Scientist: The target is a DUF1488 domain-containing protein from Pseudomonas.

Target sequence: MSDTIQIPAKHFIGSGKSPWLIIGRVPGDDDDTGYLVMADDWSQAHTLFVEALHDSAGIDDDDRAGLIDRHDTDHFITTSQHLA

Starting minibinder sequence: SEEEEFKRILKALKKLLKLIEKKRFPIPSEEMREYYKSALKEKLEEVDTSDNGYEILKEAKKIVVELMKEMAKEEEQQ

Here is the predicted structure of the unmutated complex.
Amino acid sequence: MSDTIQIPAKHFIGSGKSPWLIIGRVPGDDDDTGYLVMADDWSQAHTLFVEALHDSAGIDDDDRAGLIDRHDTDHFITTSQHLA
Amino acid sequence: SEEEEFKRILKALKKLLKLIEKKRFPIPSEEMREYYKSALKEKLEEVDTSDNGYEILKEAKKIVVELMKEMAKEEEQQ
């Protein structure tokens, strides 16, 4: 029996005023994933996206530092679209 | 411009559809996945063949917002 139950990161997140679609990946991944984000502005949407992306990949602060060292960033965005 | 925004939204929704089709976008149930995949695909194909593509794209955006709401409901029940 597992000692820990992992709840998958949600791909619909946030409680802001407007829907955003943000598609991207952790550097090094071969393909994108996407998040539907309810946010008041881009800054809020972006923050929520990065947090969700890293949570779903199991990336902690040390992992983020490694990504930045190897790739100059800890996330890529290929699409960001306000849907309202 | 309005045409540039239309192209951006269309491109974004087509990318979302591809993620849904290849199961890169987690949806709580396969029934929900098939329903929204089909609905979004139909609207995006209609955009390419319709004289009123802007209105059809608005309908496609509404489908995505509905998906967001249904995912939130389903995930809360788990």
């Amino acid at each position: 029996m597992s000692d820990t139950i992992q709840i998958p990161a949600k791909h619909f997140i946030g409680s802001g005023k407007s829907p955003w679609l943000i598609i991207g990946r952790v550097p090094g991944d071969d393909d994108d994933t996407g998040y539907l984000v309810m946010a008041d502005d881009w800054s809020q949407a972006h923050t929520l996206f990065v947090e969700a992306l890293h949570d779903s990949a199991g990336i902690d602060d040390d992992d983020r530092a490694g990504l930045i060292d190897r790739h100059d960033t800890d996330h890529f965005i290929t699409t960001s679209q306000h849907l309202a | 411009s309005e045409e540039e925004e239309f192209k951006r939204i269309l491109k974004a929704l087509k990318k979302l559809l591809k993620l849904i089709e290849k199961k890169r976008f987690p949806i709580p149930s396969e029934e929900m996945r098939e329903y929204y995949k089909s609905a979004l695909k139909e609207k995006l194909e209609e955009v390419d063949t319709s004289d009123n593509g802007y209105e059809i794209l608005k309908e496609a955006k509404k489908i995505v917002v509905e998906l967001m709401k249904e995912m939130a409901k389903e995930e809360e029940q788990q």

Colleague: Every structure and every change in binding discussed here is a prediction, not a measurement.

Scientist: What impact do I9R, P26A and E31K together have on the binder's strength of binding?

Colleague: Predicted binding strength falls sharply. In the starting design, our parent sequence, I9 in the first helix rests against the target's Q81, and P26 in the following loop meets the target's H11. The binder's E31, in the second helix, makes no lasting contact. The mutant has no reliably predicted binding position, so I cannot single out a cause.

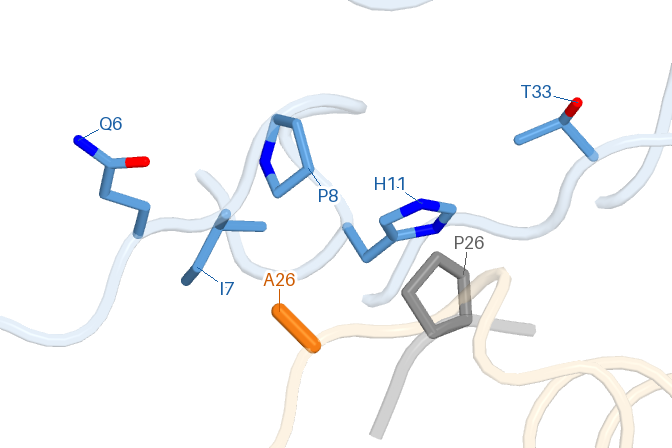
P26A near the target's Q6, I7, P8, H11 and T33, with the old side chain gray, the new one orange and target residues blue. In every panel, a dashed line is a polar contact in that particular model; the text follows the consensus of the predictions, so the two can differ.

Scientist: What does I9R do when paired with Y35K?

Colleague: It is predicted to impair binding severely, and again the complex is uncertain. The binder's Y35, in the second helix, has no steady hold on the target, so losing it might instead disturb the binder's own fold. The long, charged arginine beside the target's Q81 could also contribute.

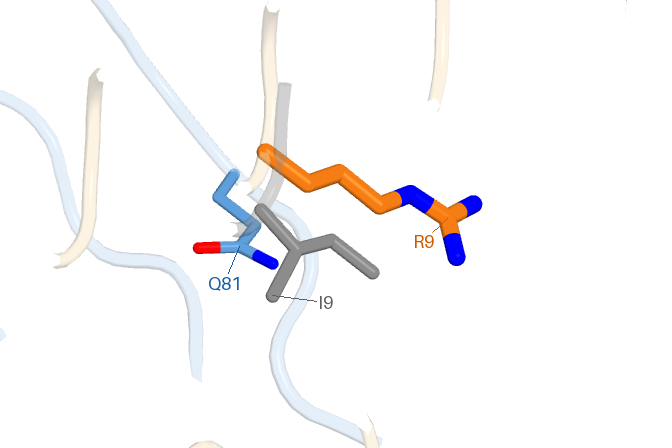
I9R beside the target's Q81.

Scientist: What outcome is expected for L16W with M68R?

Colleague: Probably much weaker binding, with no dependable placement on the target. The parent's L16, in the first helix, touches the target's L21, while M68 in the third helix nestles among the target's F12, P19, L36 and M38. Arginine would bring a charge into that oily patch, and tryptophan may be too bulky at 16.

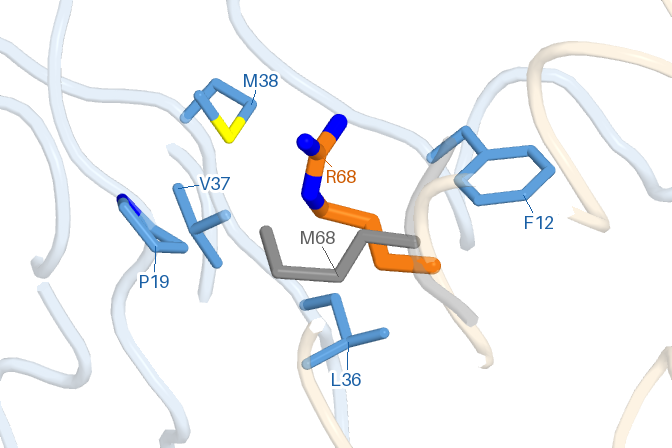
M68R among the target's F12, P19, L36, V37 and M38.

Scientist: Would I9R with E74V count as affinity maturation?

Colleague: No, predicted affinity erodes. R9 keeps the contact with the target's Q81 and adds a hydrogen bond to it, while position 74 in the third helix has no steady contact either way. The binder's K15 loses its hydrogen bond to the target's T79 and meets D32, and the binder's K61 reaches the target's L83. A new hydrogen bond is no guarantee of a gain.

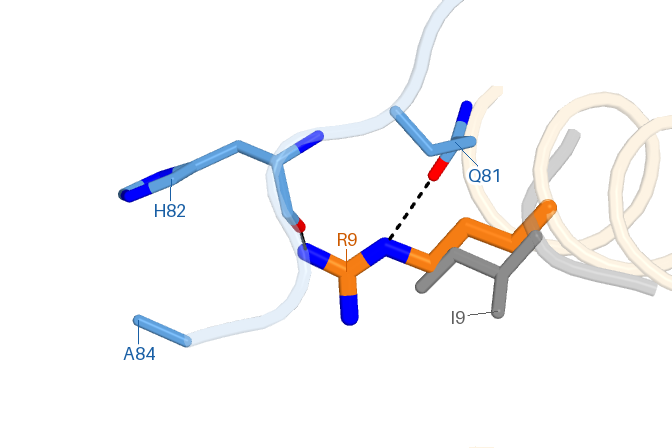
I9R with the target's Q81, H82 and A84.

Scientist: How do L19Y, P26D and E75A affect binding strength?

Colleague: It drops steeply in the prediction. The binder's L19, in the first helix, lies against the target's I23 and T33, whereas tyrosine meets I23 and G34. D26 still touches the target's H11, but A75 gives up the contact with the target's K10. The binder's K22 and R24 lose their bonds to the target's D31, and K15 its bond to T79. Perhaps the larger ring shifts this edge of the interface, and new contacts with the target's L83 do not compensate.

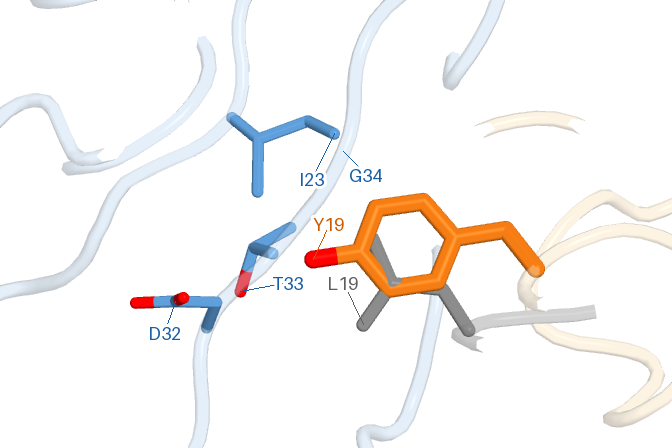
L19Y near the target's I23, D32, T33 and G34.

Scientist: What do I9P and L16V do to binding?

Colleague: They are predicted to weaken it greatly, although P9 still meets the target's Q81 and V16 its L21. The losses lie farther off, where the binder's R24 leaves the target's D31 and F25 leaves its L36. Proline disrupts helical hydrogen bonding and valine is shorter than leucine, so either might change how the first helix sits.

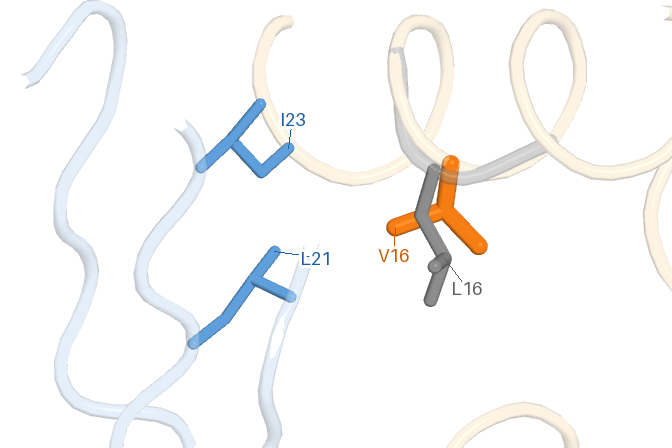
L16V beside the target's L21 and I23.

Scientist: What should I expect from K15H, L16R and R24Q?

Colleague: Probably greatly diminished binding, and the mutant cannot be placed with confidence. The parent's K15 lies against the target's I23 and hydrogen-bonds to T79, while its loop residue R24 bonds to the backbone of the target's D31 and D32. Both replacements are shorter. A charge at 16, facing the target's hydrophobic L21, also looks costly, but the effects cannot be separated.

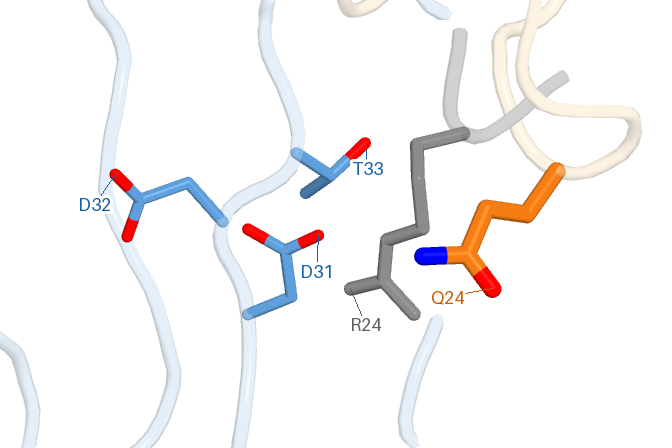
R24Q near the target's D31, D32 and T33, with the mutant overlaid on the parent's pose.

Scientist: Do K15W and M71L mature affinity?

Colleague: No, predicted affinity falls a long way, and no clear binding arrangement emerges. Tryptophan replaces a flexible lysine with a rigid ring near the target's I23 and T79. In the third helix, branched leucine may not reach the target's H11 and F12 as M71 does.

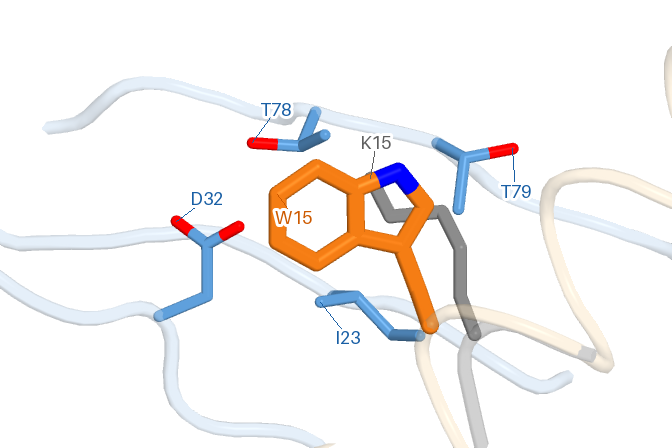
K15W near the target's I23, D32, T78 and T79.

Scientist: What is the impact of I9V with L19F?

Colleague: A large decrease in predicted binding strength, with no trustworthy model of the complex. Both substitutions stay hydrophobic, but valine offers less surface to the target's Q81 and phenylalanine needs more room against its I23 and T33. Together with L19Y, this hints that rings fit poorly at 19.

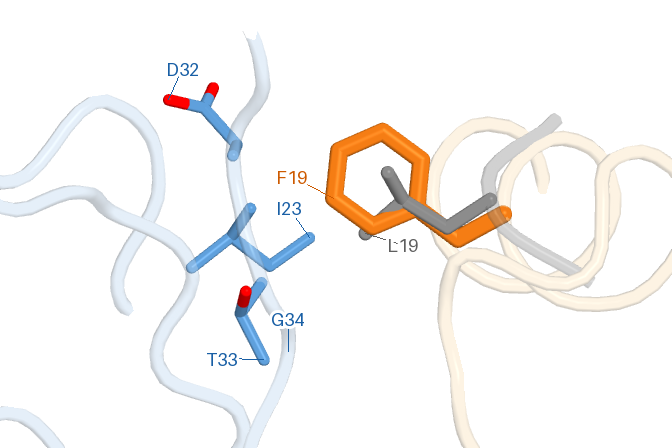
L19F near the target's I23, D32, T33 and G34.

Scientist: What happens to binding with L13Y and R24Y?

Colleague: It is predicted to suffer badly, and the binder's position is unresolved. The parent's L13, in the first helix, only grazes the target's L21 and L83, so tyrosine there might crowd either the interface or the binder itself. At 24, a neutral ring seems a poor match for the acidic loop holding the target's D31 and D32.

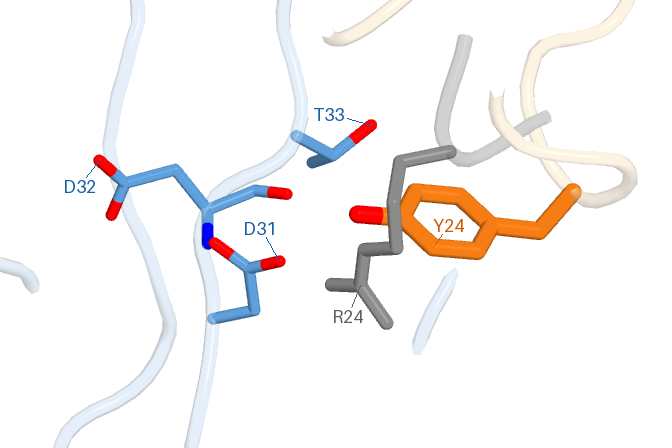
R24Y near the target's D31, D32 and T33, with the mutant overlaid on the parent's pose.

Scientist: What is the expected outcome of A12G, K22Y and V64I?

Colleague: Probably far weaker binding, without a credible docked structure. Glycine removes the binder's A12 methyl group from beside the target's Q81 and may loosen the first helix. Tyrosine cannot form K22's salt bridge to the target's D31, and isoleucine adds bulk where V64, in the third helix, meets the target's L36. Any of these could matter.

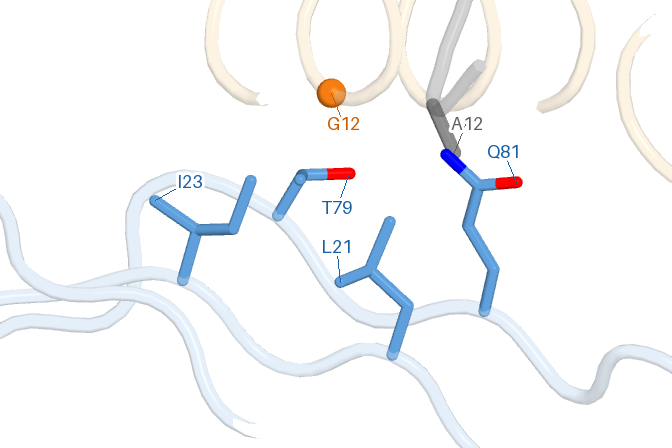
A12G near the target's L21, I23, T79 and Q81.

Scientist: Would K11F with A12T be an affinity-maturing change?

Colleague: Yes, predicted affinity improves, and this mutant becomes the parent sequence. The binder's K11 has no steady contact, but F11 lies across the target's T78 and T79. Where A12 touches only the target's Q81, T12 also reaches L21, T79 and S80, and hydrogen-bonds to T79. A ring and a small polar side chain seem to cover this strand well, though their shares are unknown. The gain comes despite the binder's K15 losing its bond to T79, and V64 and M71 slipping off the target's L36 and H11.

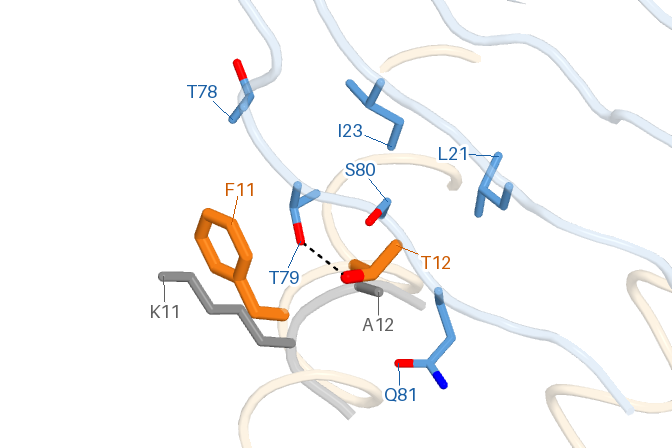
A12T and K11F with the target's L21, I23, T78, T79, S80 and Q81.

Scientist: On that parent, how do P26N and M71H change binding strength?

Colleague: Predicted strength decreases. The binder's M71 now only skims the target's F12 and L36, whereas H71 touches and hydrogen-bonds to the target's H11. However, N26 gives up proline's contact with H11 and merely brushes the target's I5 and I7. Losing proline's rigidity in the loop may outweigh the new bond.

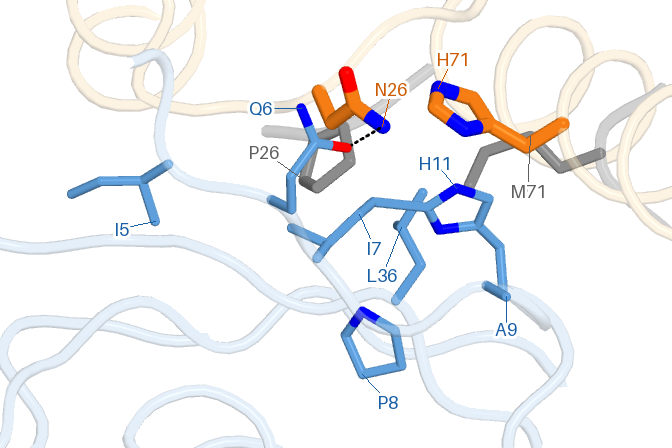
P26N and M71H near the target's I5, Q6, I7, P8, A9, H11 and L36.

Scientist: What do I9L and R24K do?

Colleague: They impair predicted binding. L9 still touches the target's Q81. K24 forms a salt bridge with the target's D31, but lacks R24's hydrogen bonds to D32 and T33. The binder's K15 also leaves the target's I23, while M71 regains H11. Keeping the positive charge may not be enough at 24.

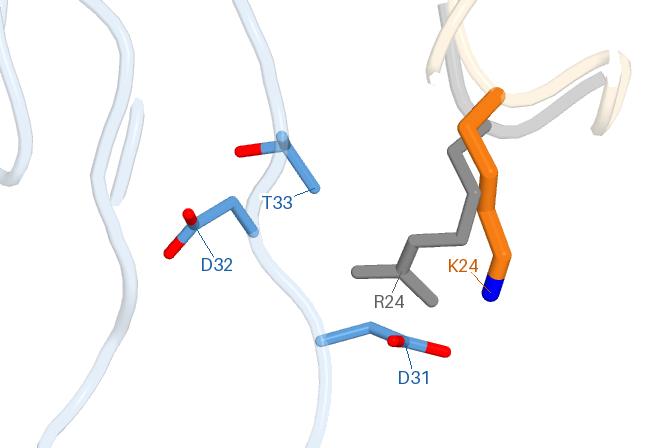
R24K beside the target's D31, D32 and T33.

Scientist: What is expected from I9V, L19F and E75K on this parent?

Colleague: Probably a heavy loss of binding, with the complex too uncertain to read. The binder's E75 has no steady contact by now, while L19 fits against the target's I23, D32 and T33. I9V with L19F fares just as poorly in the starting design, so the charge reversal is not needed to explain this.

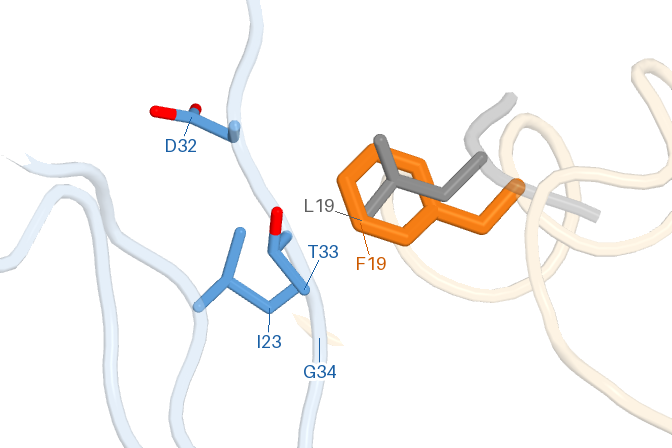
L19F beside the target's I23, D32, T33 and G34.

Scientist: Do I9E and R24Q mature affinity?

Colleague: No, predicted affinity stays about flat, and the parent sequence is kept. E9 stays against the target's Q81 and adds a hydrogen bond through its backbone. Q24 loses the bond to the target's D32, but bonds to D31 and keeps the backbone link to T33. Elsewhere the binder's L13 gains Q81, F11 leaves T78, and K22 loses its salt bridge. Gains and losses may cancel, but in this combination neither I9 nor R24 is indispensable.

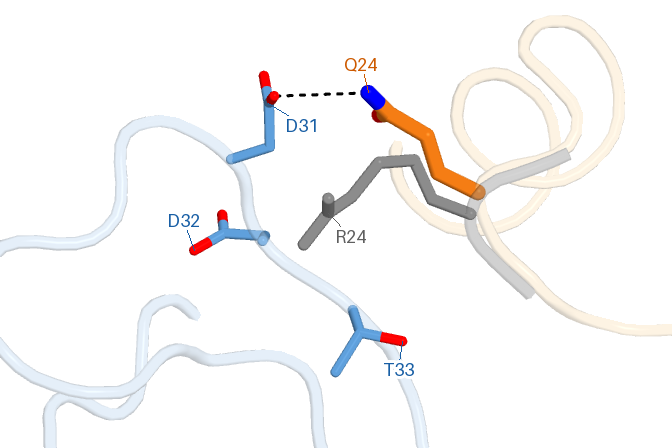
R24Q beside the target's D31, D32 and T33.

Scientist: What impact do L16E, L19F and P26Y have?

Colleague: Predicted binding strength decreases greatly. E16 still meets the target's L21, placing a charge against a hydrophobic side chain. F19 keeps leucine's contacts and adds the target's G34, and Y26 moves from the target's H11 to I7. The binder's K22 and R24 lose contacts with the target's D31, and R24 its backbone bond to T33. As with L19Y, a ring at 19 accompanies a loosened hold on the acidic loop, though both mutants also replace P26.

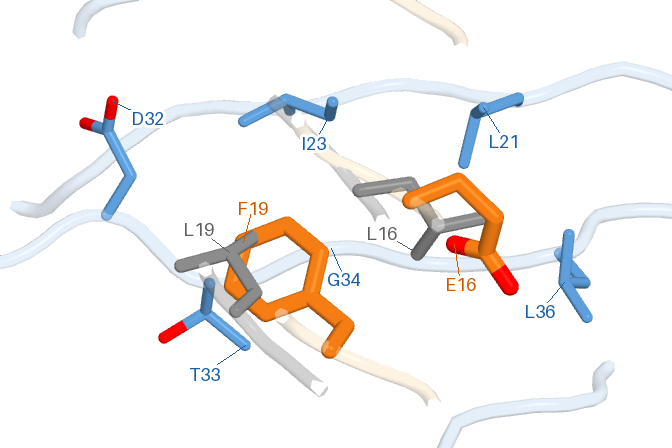
L19F and L16E near the target's L21, I23, D32, T33, G34 and L36.

Scientist: What do L16F, S29T and E74V do to binding?

Colleague: They are predicted to enhance it, and all are carried into a new parent sequence. F16 keeps the contact with the target's L21 and extends to L36 on another strand. The binder's positions 29, in the loop, and 74 have no steady target contact before or after. Better filling of the hydrophobic surface is the likeliest reason, though indirect help from T29 or V74 is possible.

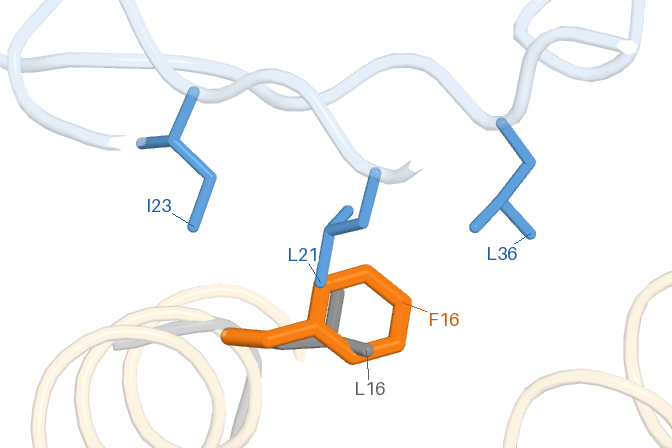
L16F with the target's L21, I23 and L36.

Scientist: What is the expected outcome of R24K with P26A?

Colleague: Probably diminished binding, so the parent sequence stays. K24 forms a salt bridge with the target's D31 and keeps the backbone bond to T33, but loses arginine's hydrogen bonds to the backbone of D31 and D32. A26 no longer holds the target's H11. Both substitutions appear in earlier weakened mutants, though never alone.

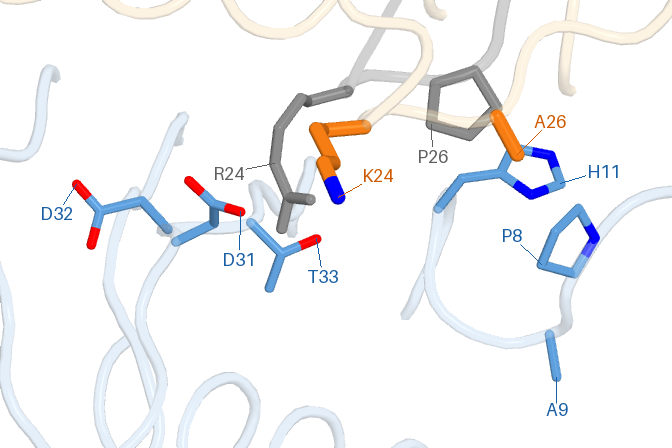
R24K and P26A near the target's P8, A9, H11, D31, D32 and T33.

Scientist: Which design is best overall?

Colleague: The one carrying K11F, A12T, L16F, S29T and E74V. It has a confidently modelled interface and is predicted to bind far better than the starting design.

Final sequence: SEEEEFKRILFTLKKFLKLIEKKRFPIPTEEMREYYKSALKEKLEEVDTSDNGYEILKEAKKIVVELMKEMAKVEEQQ

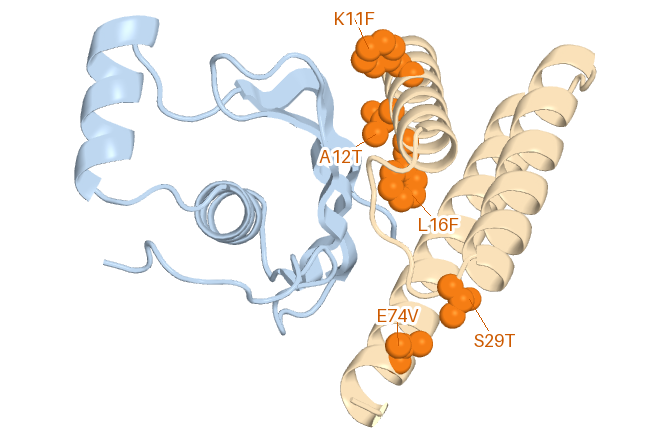
The final complex, with the target pale blue, the binder pale orange and the side chains that differ from the start shown as orange spheres.

Scientist: What does this target want from a binder?

Colleague: The predictions favor hydrophobic coverage of its strands, with polar contacts at the edges. In the binder's first helix, that means an aromatic ring at 11 over the target's T78 and T79, a small hydrogen-bonding threonine at 12, phenylalanine at 16 spanning the target's L21 and L36, and leucine at 19 against its I23. The binder's K15 and K22 pair with the target's D32 and D31, and R24 bonds to that loop's backbone, although glutamine at 24 is tolerated alongside I9E.

The favored design also keeps F25 and P26 against the target's H11, M68 in the patch formed by the target's F12, P19, L36 and M38, and K61, V64 and V65 around the target's L83.

The predictions argue against charges at 16 or 68, rings at 19, lysine at 24, replacing P26, and proline or glycine in the first helix's binding face. Since every mutant combines substitutions, these are inferred preferences rather than isolated effects.